# An antibody Fv against a DUF1659 protein

The starting design is an antibody Fv with no reliably predicted position on its target, a DUF1659 domain-containing protein from Enterococcaceae. All structures here are computed, so every effect on binding is a prediction rather than a measurement.

Target sequence: MEKIFDSKKSILTFKAVGDDKPRKQTLANLKESATDENILDLGDIFDSLAPKDEPLERLSIVNTHHYDM

Starting design: VH: EVQLVQSGAEVKKPGASVKVSCKASGYDFDKGGIHWVRQAPGQGLEWIGGIRPYYGRTKYRQKFQGRVTMTADTSTSTVYMELSSLRSEDTAVYYCARLFFGPEDDKVHRRFDVWGQGTLVTVSS VL: DVQVTQSPSSLSASVGDRVTITCRSSQSLSWNPLLSSLSWYLHKPGKAPQLLIYEVSNRASGVPDRFSGSGSGTDFTLTISSLQPEDFATYYCMQLFVNKATFGQGTKVEIK

Numbering runs sequentially along each chain. Antibody residues are marked heavy or light, and the baseline is the best design so far.

## The heavy and light binding loops

Trial 1 combines heavy p.Tyr54Leu, heavy p.Tyr55Trp and light p.Val98Tyr, at positions with no dependable contacts. Suppose someone claims this makes a better binder. Do you agree?

Prediction: Disagree; it is about equal. Rearranging aromatic and aliphatic side chains leaves the placement uncertain, and the start remains the baseline.

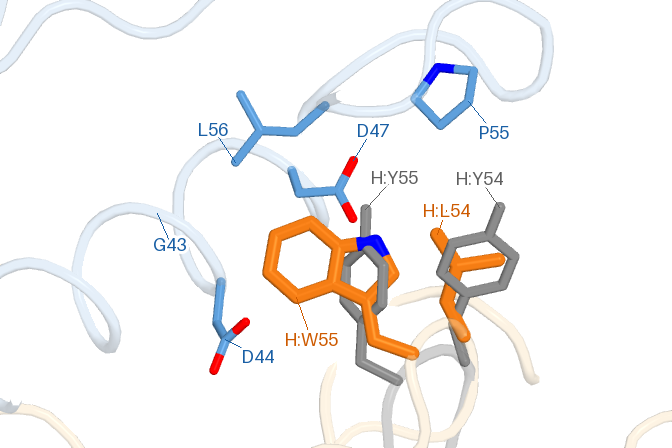
Heavy p.Tyr55Trp and p.Tyr54Leu, with old side chains gray, new ones orange, and target Asp44, Asp47, Pro55 and Leu56 blue. Only one of the repeated predictions is pictured each time, with dashes for its possible hydrogen bonds; the text follows the consensus of the predictions, so the two can differ.

Trial 2 pairs heavy p.Arg57Lys with light p.Val98Ile, again with no known partners. Does this leave binding better or worse?

Prediction: Neither; binding looks much the same. One substitution keeps a positive charge, the other a branched hydrocarbon, and the Fv still has no settled position.

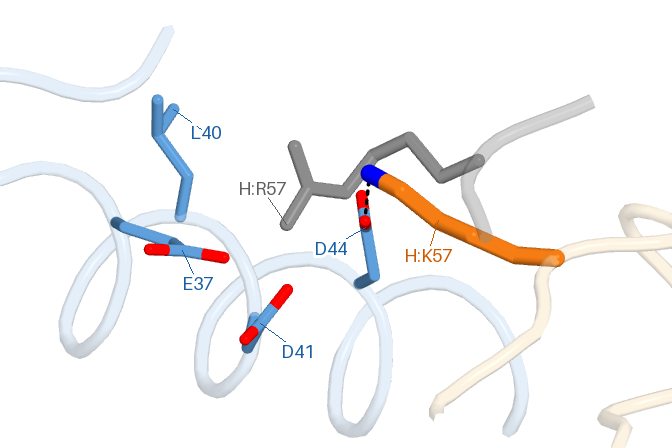
Heavy p.Arg57Lys, drawn with target Glu37, Leu40, Asp41 and Asp44.

Trial 3 is heavy p.Lys31Trp, replacing a flexible, charged CDR-H1 residue with a large ring system. What is the verdict?

Prediction: Unfavourable, with weaker binding. Lost charge or added bulk could be responsible, but there are no trustworthy contacts to decide between them.

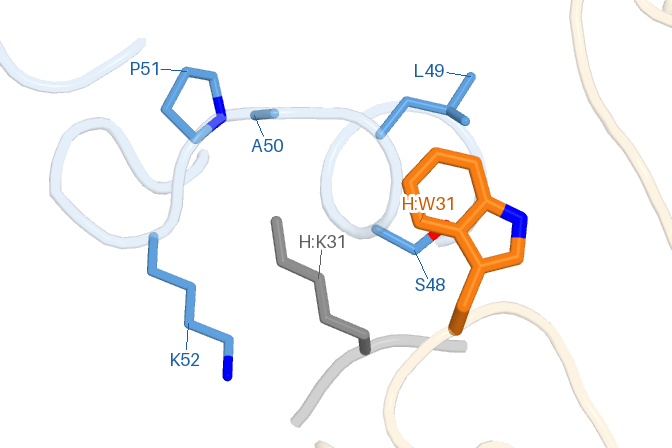
Heavy p.Lys31Trp, with the target stretch from Ser48 to Lys52.

Trial 4 brings heavy p.Phe101Met and light p.Leu35Glu to the same unplaced baseline. Would you accept a claim that it binds better?

Prediction: No; the two are about level. With the placement still unresolved, this says little about what either position prefers.

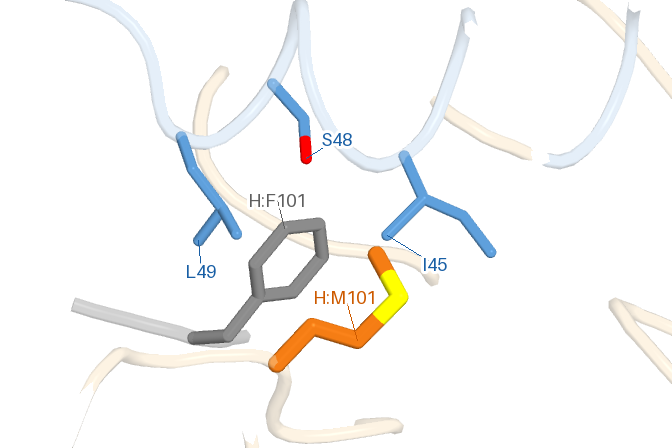
Heavy p.Phe101Met, shown with target Ile45, Ser48 and Leu49.

Trial 5, light p.Val98Gly, removes a CDR-L3 side chain with no established contacts. Is binding stronger or weaker?

Prediction: Far stronger, and this becomes the baseline. The Fv now takes a definite position, with light Gly98 just grazing target Asp41. So slight a contact cannot explain the gain. More likely, valine obstructs the approach, or glycine permits a loop shape that valine resists.

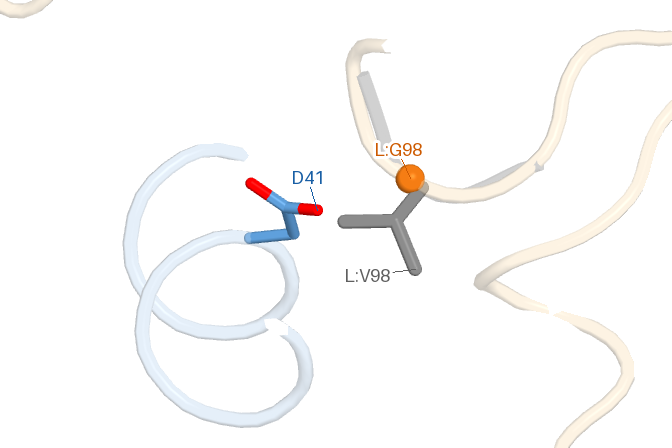
Light p.Val98Gly beside target Asp41, with the old binder laid onto the new pose.

## CDR-H2 and the acidic helix

Trial 6 combines heavy p.Tyr55Phe and light p.Trp31Ala. The tyrosine rests against target Asp47 and hydrogen bonds to it and to the backbone of target Leu56; the tryptophan lies against target Lys31. How does the pair fare?

Prediction: Unfavourably; binding weakens. Heavy Phe55 touches target Leu56 but lacks the hydroxyl for those bonds. Light Ala31 makes a backbone hydrogen bond to target Lys31, while light Leu34 leaves target Phe46. Either substitution could carry the cost.

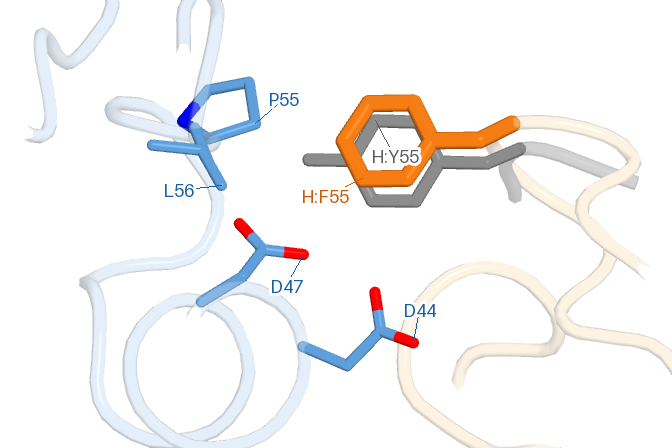
Heavy p.Tyr55Phe, with target Asp44, Asp47, Pro55 and Leu56.

Trial 7 makes heavy p.Tyr55Arg, heavy p.Arg57Asn and light p.Gly98His. Besides the tyrosine and glycine contacts just described, the baseline has heavy Arg57 lying against target Leu40 and forming salt bridges with Asp41 and Asp44. The claim is that binding improves. Agree or disagree?

Prediction: Disagree; it is far worse, and the Fv loses its defined position. Removing the salt bridges and refilling light position 98 are both plausible causes.

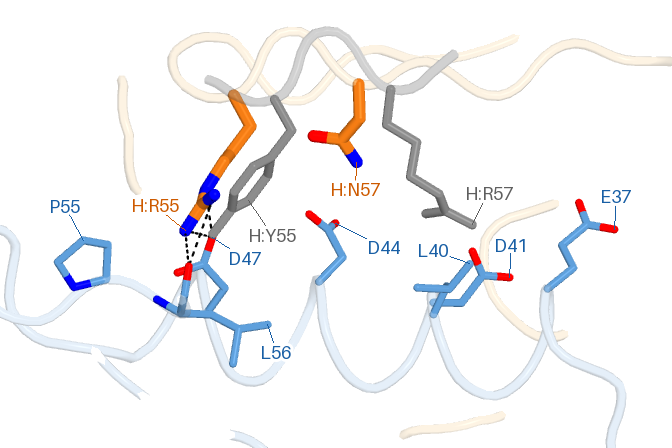
Heavy p.Tyr55Arg and p.Arg57Asn, with target Leu40, Asp41, Asp44, Asp47 and Leu56.

Trial 8 applies heavy p.Tyr55Phe and p.Arg57Ile to those same aspartate-binding residues. Better or worse?

Prediction: Far worse, with no dependable placement. Light Gly98 is still present, so it is not sufficient alone. Isoleucine cannot pair with a carboxylate, which probably matters, although the tyrosine hydroxyl goes too.

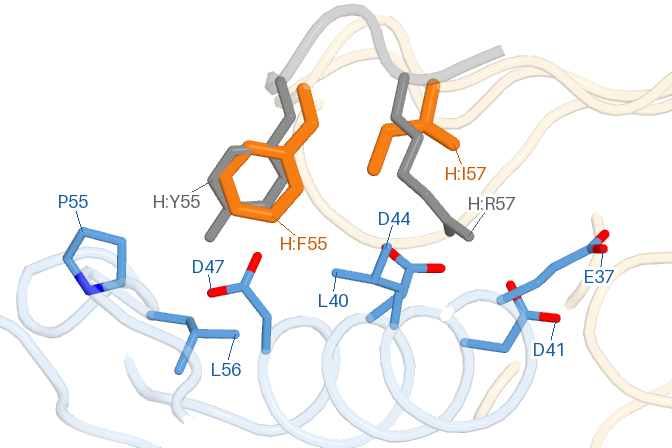
Heavy p.Tyr55Phe and p.Arg57Ile, with target Leu40, Asp41, Asp44, Asp47 and Leu56.

Trial 9 joins heavy p.Arg57Asn with light p.Gly98Lys, changing two neighbours of target Asp41. What is your verdict?

Prediction: Strongly unfavourable, with much weaker binding and an uncertain position. Keeping heavy Tyr55 does not prevent this, nor does preserving net charge. Where the charge sits, and whether there is room for it, appear to matter.

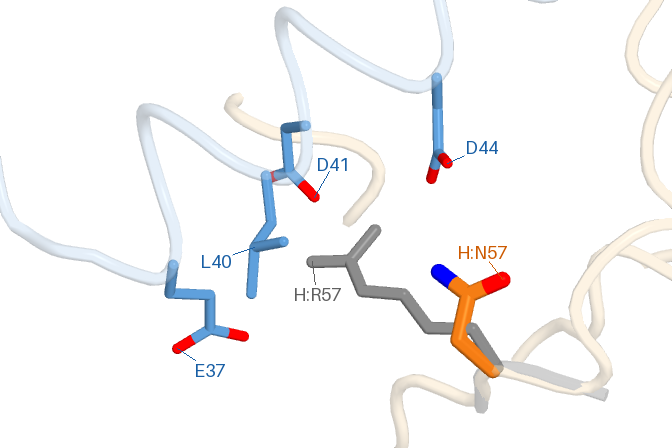
Heavy p.Arg57Asn with target Glu37, Leu40, Asp41 and Asp44, the variant laid onto the earlier design's pose.

## Around target Asp47, Ser48 and Leu49

Trial 10 combines heavy p.Arg52Lys, p.Tyr55Ser and p.Phe101Val. On the target, the arginine forms salt bridges with Asp44 and Asp47 and bonds to the Asp44 backbone, the tyrosine holds Asp47 and Leu56, and the phenylalanine covers Ile45 and Ser48. Would you agree that this variant binds better?

Prediction: Agree, and all three substitutions enter the baseline. Heavy Lys52 lies along target Asp44 and Asp47, pairs with the latter and hydrogen bonds to Ser48. Heavy Val101 meets target Ser48 and Leu49. Heavy Ser55 has no lasting contact, and heavy Lys31 lets go of target Asp47. Smaller side chains may fit the helix better, but none can be credited separately.

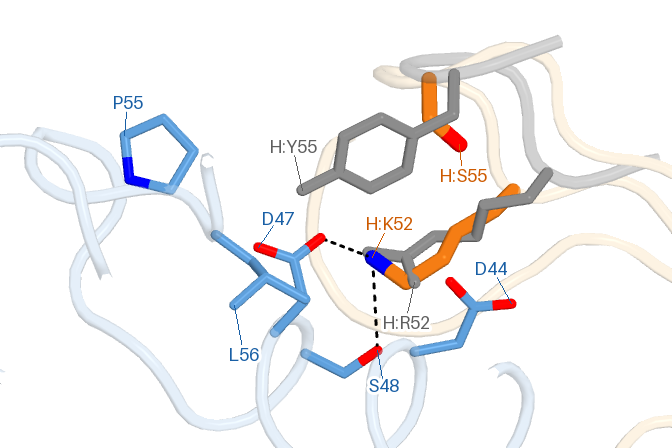
Heavy p.Arg52Lys and p.Tyr55Ser, with target Asp44, Asp47, Ser48 and Leu56.

Trial 11 is heavy p.Tyr54Val, replacing a ring with no consistent target partner. Does binding rise or fall?

Prediction: Neither, so the baseline stays. Valine finds no partner either, which may explain the tie. Elsewhere, heavy Lys31 reaches target Ser48 and heavy Arg57 pairs with target Glu37, without evident benefit.

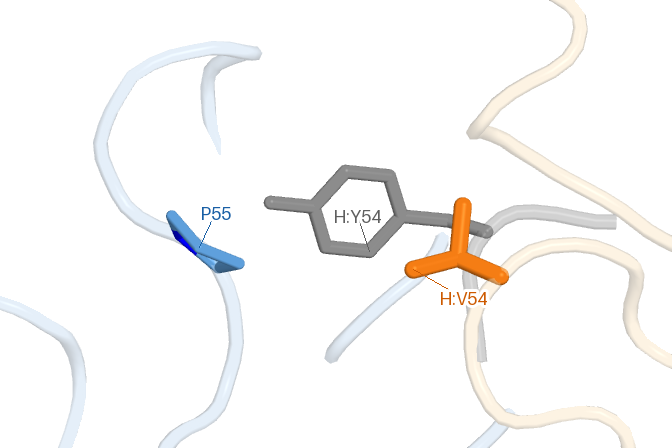
Heavy p.Tyr54Val, shown with target Pro55.

Trial 12 pairs heavy p.Gly102Lys with light p.Phe97Tyr. The old residues only brush target Leu49 and Asn38, respectively. What is the verdict here?

Prediction: Neutral; binding is about unchanged, and neither is kept. The lysine still skims target Leu49 and the tyrosine skims target Asp41. Heavy Asp30, Gly32 and Lys52 gain hydrogen bonds to the target backbone, while light Asn99 loses its bond to target Asp44. These shifts may offset each other.

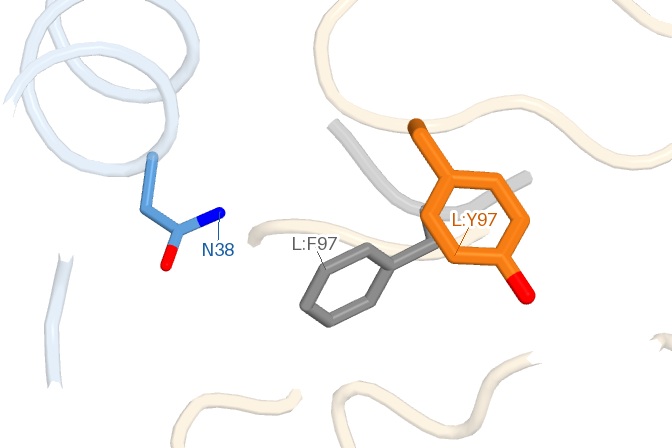
Light p.Phe97Tyr, shown with target Asn38.

## Along the helix from Glu37 to Ser48

Trial 13 makes heavy p.Lys52Arg and p.Tyr54Lys. The old lysine engages target Asp44, Asp47 and Ser48, while the tyrosine has no steady partner. Does a claim of better binding hold?

Prediction: It does, and both are carried forward. Heavy Arg52 keeps those contacts and adds a salt bridge to target Asp44, and heavy Lys54 pairs with target Asp47. Heavy Arg57 also reaches target Glu37, though light Leu35 leaves target Asp41. Fuller pairing of the acidic face is the likely reason, with each substitution's share unknown.

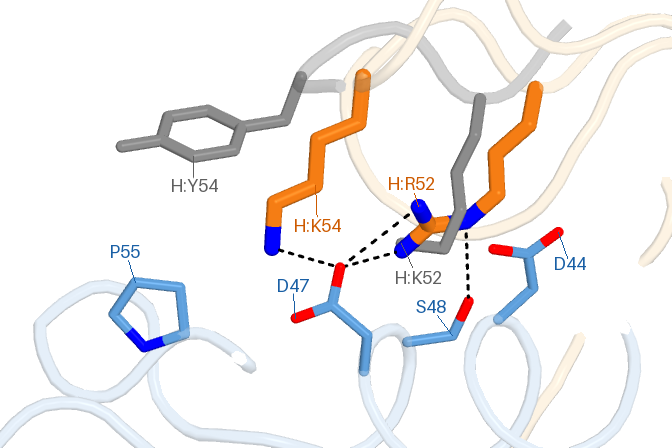
Heavy p.Lys52Arg and p.Tyr54Lys, with target Asp44, Asp47, Ser48 and Pro55.

Trial 14, light p.Phe97Val, replaces the ring that grazes target Asn38. Is the result a better or a worse binder?

Prediction: Worse. Valine makes no lasting contact, and heavy Asp30 loses its salt bridge to target Lys52, although heavy Lys59 and light Trp31 gain contacts with target Glu37 and Ser33, respectively. These changes explain little. Since tyrosine is tolerated in trial 12, a ring here may support the loops themselves.

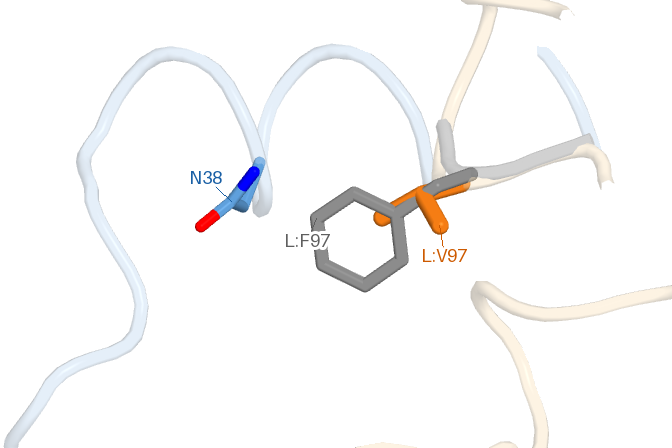
Light p.Phe97Val, shown with target Asn38.

Trial 15 combines heavy p.Gly32Asp, p.Arg52Lys and p.Arg57Ala. The glycine brushes target Ser48, heavy Arg52 pairs with target Asp44 and Asp47, and heavy Arg57 with target Glu37, Asp41 and Asp44. How do you judge it?

Prediction: Very unfavourable, with far weaker binding. Neither heavy Asp32 nor Ala57 holds the target. Heavy Lys52 keeps both salt bridges, but heavy Lys54 loses its own, and heavy Lys31 and light Asn99 lose hydrogen bonds, despite some new contacts elsewhere. Losing heavy Arg57 is the leading suspect, given trials 7 to 9, though an added acid near an acidic surface may contribute.

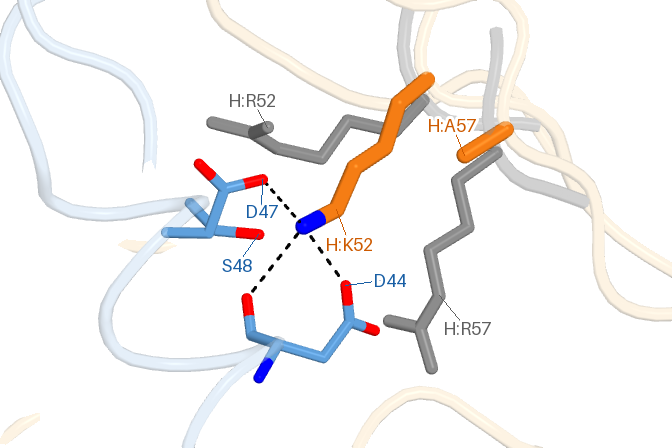
Heavy p.Arg52Lys and p.Arg57Ala with target Asp44, Asp47 and Ser48, the old binder laid onto the new pose.

## The whole interface

The best design is that of trial 13, predicted to bind far better than the start and with a well-defined interface. It carries light p.Val98Gly and heavy p.Tyr54Lys, p.Tyr55Ser and p.Phe101Val, with heavy position 52 back at arginine.

Final design: VH: EVQLVQSGAEVKKPGASVKVSCKASGYDFDKGGIHWVRQAPGQGLEWIGGIRPKSGRTKYRQKFQGRVTMTADTSTSTVYMELSSLRSEDTAVYYCARLFVGPEDDKVHRRFDVWGQGTLVTVSS VL: DVQVTQSPSSLSASVGDRVTITCRSSQSLSWNPLLSSLSWYLHKPGKAPQLLIYEVSNRASGVPDRFSGSGSGTDFTLTISSLQPEDFATYYCMQLFGNKATFGQGTKVEIK

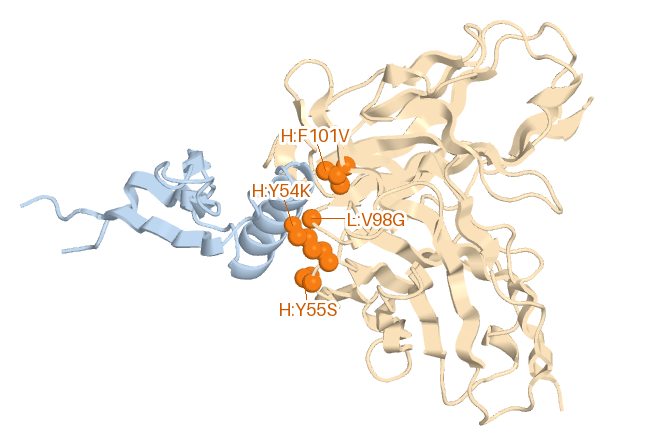
The final complex, with the target pale blue, the binder pale orange and side chains that differ from the start as orange spheres.

So what does this target want? The predictions favour positive side chains facing its acidic helix: heavy Arg52, Lys54, Arg57 and Lys59 together cover target Glu37, Asp41, Asp44 and Asp47. Light Asn99 adds hydrogen bonds there, heavy Lys31 bonds to the target backbone, and heavy Asp28 and Asp30 pair with target Lys52.

The modelled interface also uses nonpolar packing. Heavy Val101, Pro103 and Val108 gather around target Leu49, light Leu34 and Leu35 meet target Phe46 and Leu42, and light Trp31 lies on the loop around target Ser33.

The predictions further favour glycine at light 98, the clearest single effect, and an aromatic ring at light 97. They argue against tryptophan at heavy 31, tested only in the starting design, and against uncharged residues at heavy 57, which are never tested alone but always accompany a large predicted loss of binding.